Client: The target is uS19, a protein of the small ribosomal subunit from Chlamydia felis.

Target sequence: MGRSLRKGPFVDHSLIKKVRAMNLLEKKAPIKTWSRRSMITPEMIGHTFEVHNGKKFLTVFVSETMVGHKLGEFSPTRMFKSHPVKKG

Starting minibinder, 94 residues: ESRAERYIRIIAAMSRRELIETLRIIGEIIRRYEPLQPEALRELDRRVRRLIRFVERNGPDAEITGRAFAPIIERNLEAEREAEEEAAEEHHHQ

Predicted structure:
Amino acid sequence: MGRSLRKGPFVDHSLIKKVRAMNLLEKKAPIKTWSRRSMITPEMIGHTFEVHNGKKFLTVFVSETMVGHKLGEFSPTRMFKSHPVKKG
Amino acid sequence: ESRAERYIRIIAAMSRRELIETLRIIGEIIRRYEPLQPEALRELDRRVRRLIRFVERNGPDAEITGRAFAPIIERNLEAEREAEEEAAEEHHHQ
Repeated sequence: MGRSLRKGPFVDHSLIKKVRAMNLLEKKAPIKTWSRRSMITPEMIGHTFEVHNGKKFLTVFVSETMVGHKLGEFSPTRMFKSHPVKKG
Repeated sequence: ESRAERYIRIIAAMSRRELIETLRIIGEIIRRYEPLQPEALRELDRRVRRLIRFVERNGPDAEITGRAFAPIIERNLEAEREAEEEAAEEHHHQ
């Protein structure tokens, strides 16, 4: 068989179940997750996630434009180091 | 679309296992909420647990489950509204 097997996008089952539960409850409480590799789905729009970056949880509000990206893209494991601003 | 119709549609897309796990998570969320009165929390918890047992024995019947679930949410929303009204009434007594 020459056709490649495509896996669908990864979404952590425990994460999507929490999202569905919040939607059924009509609640907007933050959702803690370690699942940096999960793809952002339309069900997640409008929810706030606390996504672990290896050291701490960073707050991520999901908007429509973020669908299709991974949660970890918005909770970096490396913080950008501030460069000293040269004063003129 | 009514609340019950929405729940029936969402539940119809779930397997038995998915529905049971979702209901368990809902129970955890309810127990974390500050501060429903203890009796209201116990009643909501009992209703969720009974619904879990129903699904375990009978499978995910979306019509029955959705109709049973809607009153649980309505009761929770009503309790929140009553708490807000009590806070507002305290202001009006001044």

What is the site like?

Consultant: It is a helical stretch of the target, with basic K17, K18 and R20, polar N23, and nonpolar A21, M22, L24 and L25, followed by a loop bearing E26 and K27. All structures and binding outcomes here come from evaluating computer-modelled interfaces, not from measurement.

Client: Suppose the first round introduces I10M+T22W+I25S+I26S, in binder helices 1 and 2. What happens to binding?

Consultant: The starting design cannot be placed reliably on the target, so the old contacts are unknown. Predicted binding decreases, and the variant's placement is also uncertain. Two serines in place of isoleucines may remove useful nonpolar surface, but no edit is isolated.

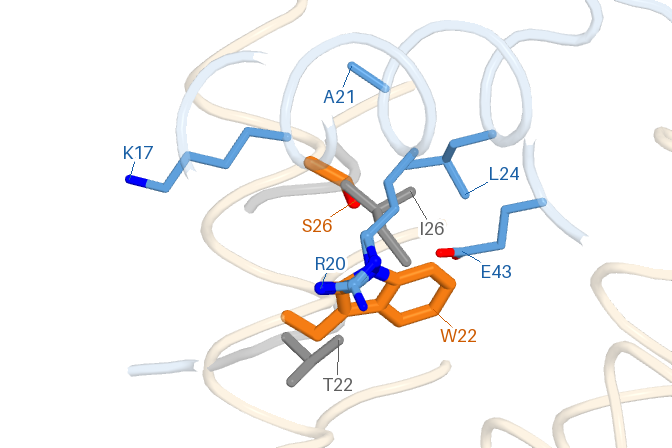
I26S and T22W near target K17, R20, A21, L24 and E43, with the old binder overlaid on the new pose, old side chains gray, new ones orange and target residues blue. Throughout, dashed lines are the polar contacts of just the one model drawn; the text counts only contacts that most of the models share.

Client: Does T22W+I25D+I26V+F69M, in helices 2 and 4, leave binding intact?

Consultant: No, it is predicted to impair binding, again without a dependable pose. A bulky tryptophan or a charge replacing isoleucine could be responsible.

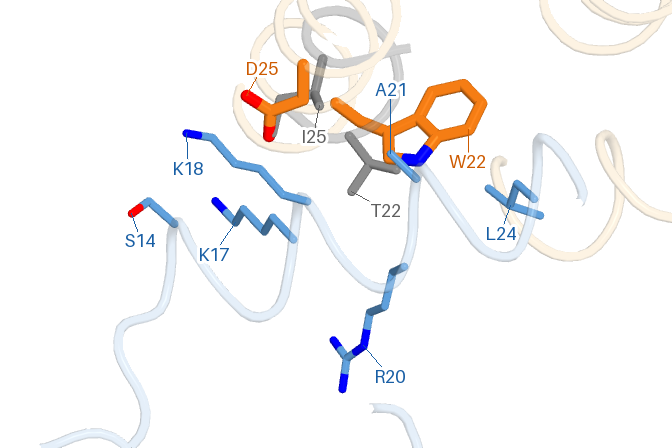
I25D and T22W near target S14, K17, K18, R20, A21 and L24.

Client: How does binding shift, if at all, with Y7V+I10V+I29V+Y33H, in helices 1 and 2?

Consultant: It shifts downward in the prediction. All four side chains shrink, which might cost packing, though there are no trustworthy contacts to check.

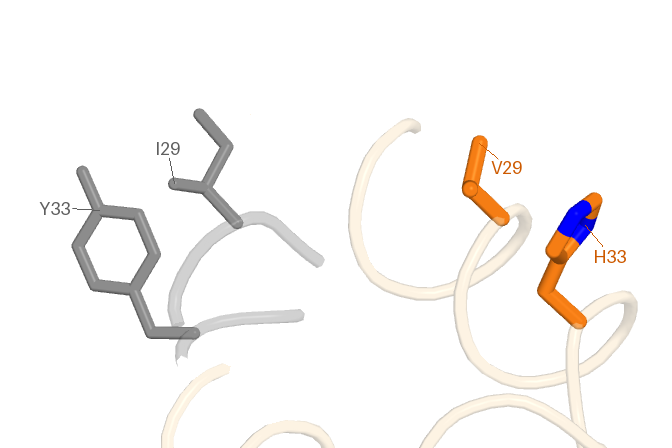
I29V and Y33H, with the old binder overlaid on the new pose.

Client: Does the R3H variant, in helix 1, bind less or more avidly than the start?

Consultant: Less avidly, as modelled. Histidine is shorter than arginine and mostly neutral, so an electrostatic attraction may be lost, but the pose remains unresolved.

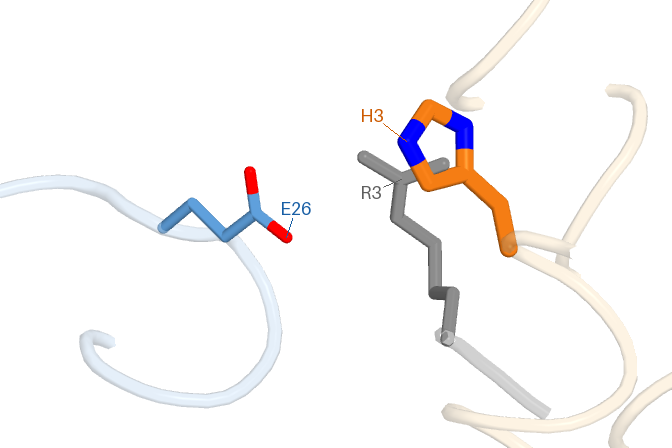
R3H near target E26.

Client: True or false: with I29V, in helix 2, the binder no longer binds as well.

Consultant: False; it is predicted to bind about as well, still without a clear pose. Valine keeps the branched, nonpolar character, which may suffice. The start remains the best design so far.

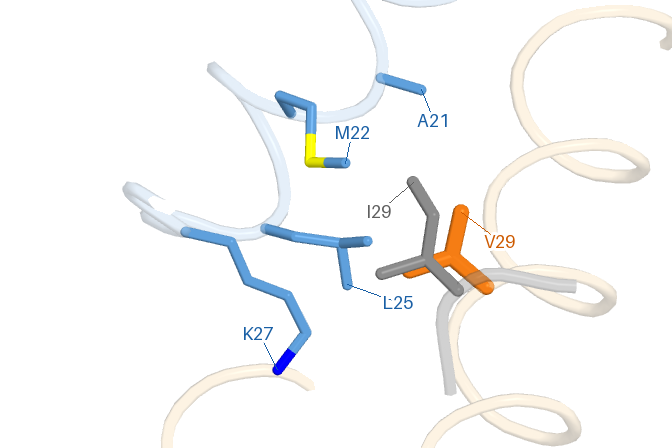
I29V near target A21, M22, L25 and K27.

Client: Does R6H, in helix 1, favour binding or disfavour it?

Consultant: It favours predicted binding, and R6H is carried forward. The binder now has a pose reliable enough to show contacts. Its H6 makes no consistent contact with the target, however, so they do not explain the gain.

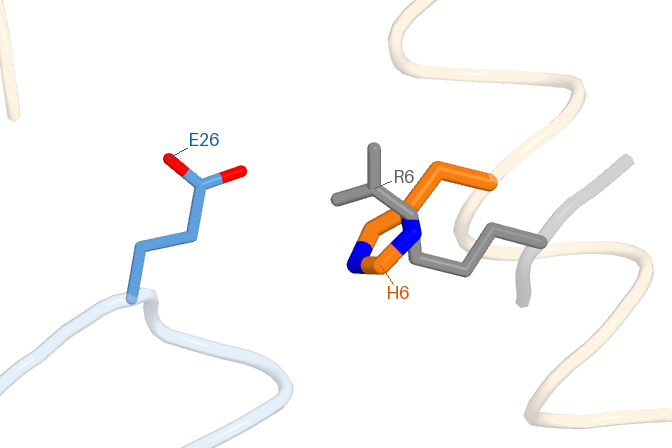
R6H near target E26.

Client: Binder T22, in helix 2, rests against target A21. What happens with T22L?

Consultant: Predicted binding decreases, and the pose becomes uncertain. Leucine is larger and lacks threonine's hydroxyl, so it may fit poorly where the helices approach closely.

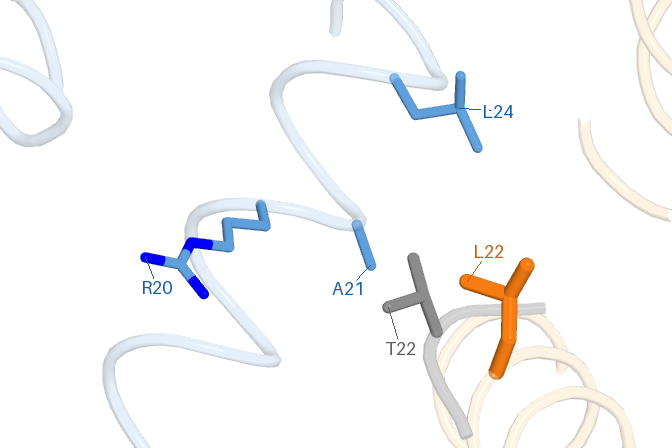
T22L near target R20, A21 and L24.

Client: Binder I73, in helix 4, sits against target L25. Does I73V leave binding intact?

Consultant: No, it impairs modelled binding and leaves no reliable placement. Valine is one carbon smaller and perhaps cannot reach the target leucine as well.

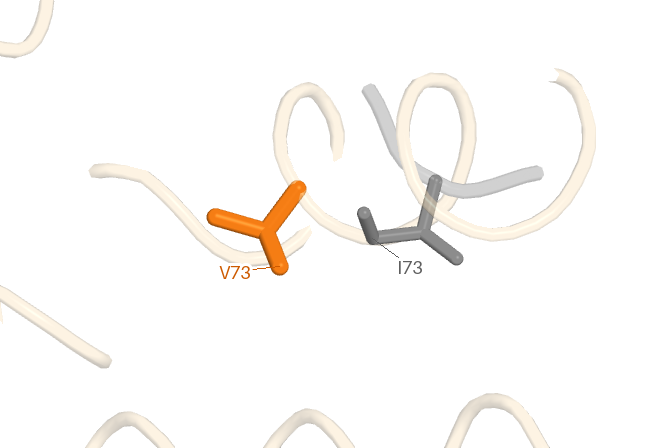
I73V, with the old binder overlaid on the new pose.

Client: Binder Y7 hydrogen-bonds to target E26 and the L24 backbone, and both Y7 and I10 lean on that leucine. Binder I25 meets target K17, K18 and A21, while E34 forms a salt bridge with target K27. How does binding shift with Y7V+I10V+I25A+E34M?

Consultant: Downward, by prediction, and the new contacts cannot be assigned. Trimming three interface side chains while removing a charge pair probably sacrifices too much, though the individual costs are unknown.

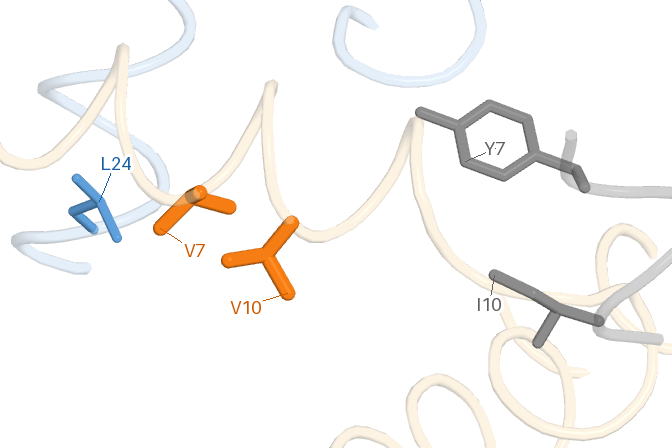
Y7V and I10V near target L24, with the old binder overlaid on the new pose.

Client: Returning to binder T22, against target A21, does T22W alone bind less or more avidly than the best design so far?

Consultant: Less avidly, in the prediction, with no settled pose. Both leucine and tryptophan lose to threonine, which suggests limited room here.

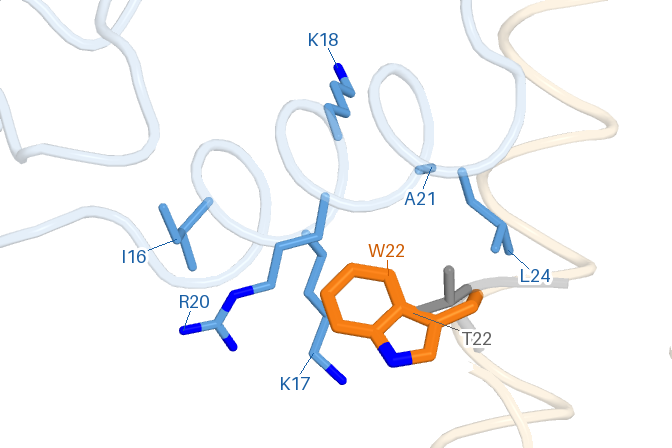
T22W near target I16, K17, K18, R20, A21 and L24.

Client: Binder Y7, I10 and I25 have the contacts just described, and Y33 only grazes target K27. True or false: with Y7V+I10V+I25A+Y33F, the binder no longer binds as well.

Consultant: True, it is expected to bind less well, and its placement is unclear. Binder E34 is retained this time, so suspicion falls on the three shared truncations, although losing the Y33 hydroxyl could also matter.

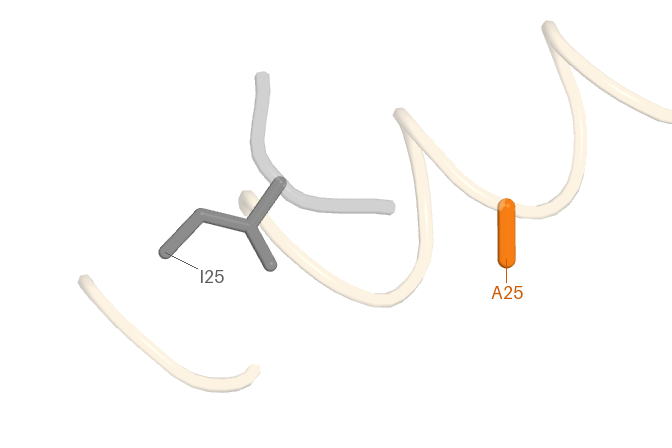
I25A, with the old binder overlaid on the new pose.

Client: Binder R3 and E34 form salt bridges with target E26 and K27, respectively. Binder I73 touches target L25, and I11 has no regular partner. Does R3K+I11M+E34Y+I73L favour binding or disfavour it?

Consultant: It disfavours computed binding, with no dependable pose. Tyrosine cannot replace glutamate's charge, and even the conservative swaps alter reach and shape. Any of these could contribute.

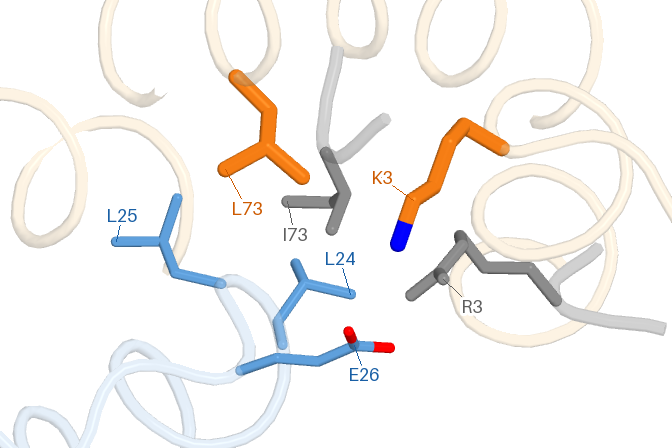
I73L and R3K near target L24, L25 and E26.

Client: Binder M14, in the loop after helix 1, brushes target L24. What happens with M14E?

Consultant: Modelled binding decreases, and the new contacts are uncertain. A carboxylate prefers water and may be poorly suited beside that leucine.

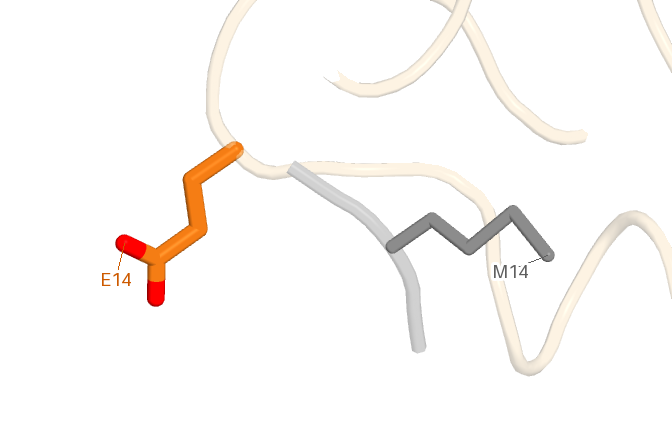
M14E, with the old binder overlaid on the new pose.

Client: Binder Y7 lies against target L24 and hydrogen-bonds to its backbone and to E26. Does Y7V alone leave binding intact?

Consultant: Yes, and it is predicted to improve it, so Y7V joins R6H. V7 has no persistent target contact. Elsewhere, binder Y33 gains packing against target K27, while binder I30 loses it with target L25. Removing the ring may let the binder settle differently. The earlier losses involving Y7V therefore probably reflect its companion edits or their combination.

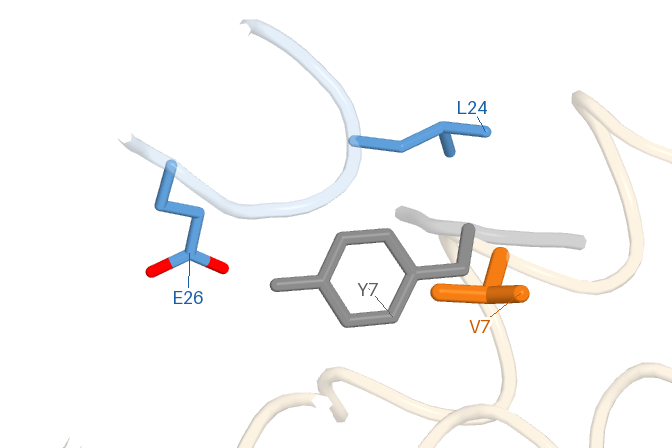
Y7V near target L24 and E26.

Client: Binder I25 meets target K17, K18 and A21; binder I29 meets A21, M22, L25 and K27. Binder Y33 touches target K27 and A29, and E80, in helix 4, forms a salt bridge with that lysine. How does binding shift with I25A+I29T+Y33L+E80M?

Consultant: It shifts far downward in the prediction, and no reliable pose remains. The edits reduce nonpolar surface along helix 2 and remove a charge pair, plausibly undermining the grip on both target helix and loop. No single edit can be blamed.

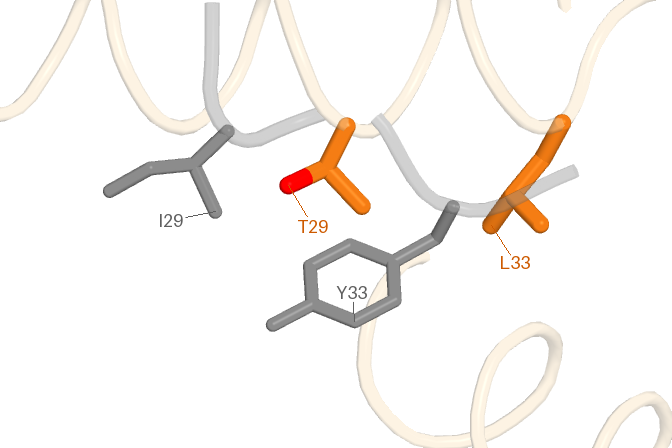
I29T and Y33L, with the old binder overlaid on the new pose.

Client: Binder I26, in helix 2, contacts target A21, L24 and L25. Does I26V bind less or more avidly than the best design so far?

Consultant: About equally avidly, as modelled, so it is not kept in this round. V26 holds target A21 and L25 but loses L24. Binder V7 picks up that leucine, binder I30 regains target L25, and Y33 trades packing against target K27 for a hydrogen bond to K18. These changes may offset one another.

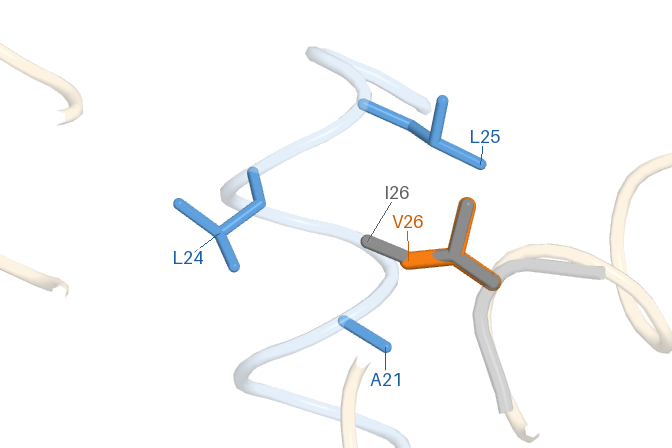
I26V near target A21, L24 and L25.

Client: Binder H6 lacks a consistent partner, and I26 contacts target A21, L24 and L25. In helix 4, N76 grazes target L25 and K27, and L77 grazes target L25 and E26. True or false: with H6R+I26V+N76F+L77Q, the binder no longer binds as well.

Consultant: False; it is predicted to bind better, and all four edits are kept. R6 hydrogen-bonds to the backbone of target N23 and lies along E26, forming a salt bridge. F76 packs against target L25, V26 retains target A21 and L25, and Q77 only skims target L25 and E26. Binder I11 and T22 gain contacts with target L24 and R20, respectively, while binder E21 loses its salt bridge to target K17.

Covering a leucine with an aromatic ring and adding a charge pair could explain the gain, but neither is isolated. Histidine beat arginine at position 6 earlier, so any benefit from arginine would seem to depend on its surroundings.

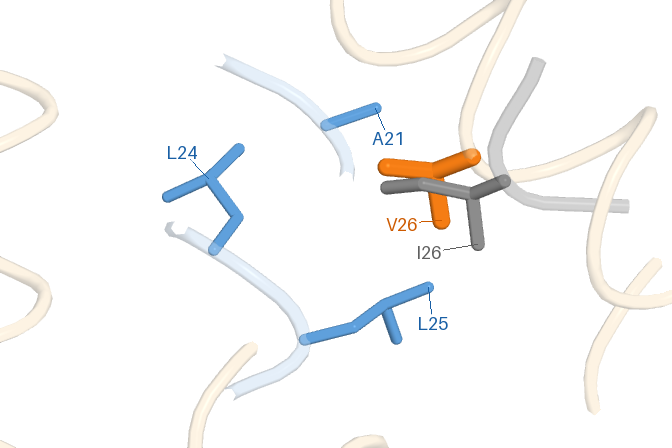
I26V, one of this round's edits, near target A21, L24 and L25.

Client: Which design is best overall?

Consultant: The one differing from the start by Y7V+I26V+N76F+L77Q, with arginine back at position 6. Its predicted binding is far better than the start's, and its modelled interface is moderately confident.

Final sequence: ESRAERVIRIIAAMSRRELIETLRIVGEIIRRYEPLQPEALRELDRRVRRLIRFVERNGPDAEITGRAFAPIIERFQEAEREAEEEAAEEHHHQ

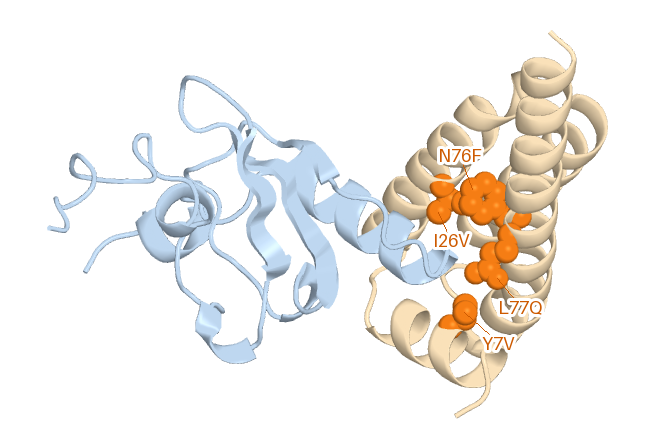
The final complex, with the target pale blue, the binder pale orange and side chains differing from the start as orange spheres.

Client: What does this target want from a binder?

Consultant: The predictions favour a closely fitted, largely nonpolar surface over target A21, M22, L24 and L25. Binder helix 2 supplies a small T22 and branched I25, V26 and I29; isoleucine and valine fare similarly at 26 and, in the starting design, at 29. Binder I10 and I11 cover target L24, while F69, I73 and F76 gather around target L25.

Around that patch, the preferred design has complementary charges: binder R3 and R6 pair with target E26, binder E18 with target R20, and binder E80 with target K27, which also hydrogen-bonds to Y33.

On the binder, the predictions prefer valine to tyrosine at 7. They argue against bulk at 22, histidine at 3, glutamate at 14 and shortening I73. They also discourage trimming several nonpolar contacts together, especially along helix 2, although those combined rounds cannot show which loss matters most.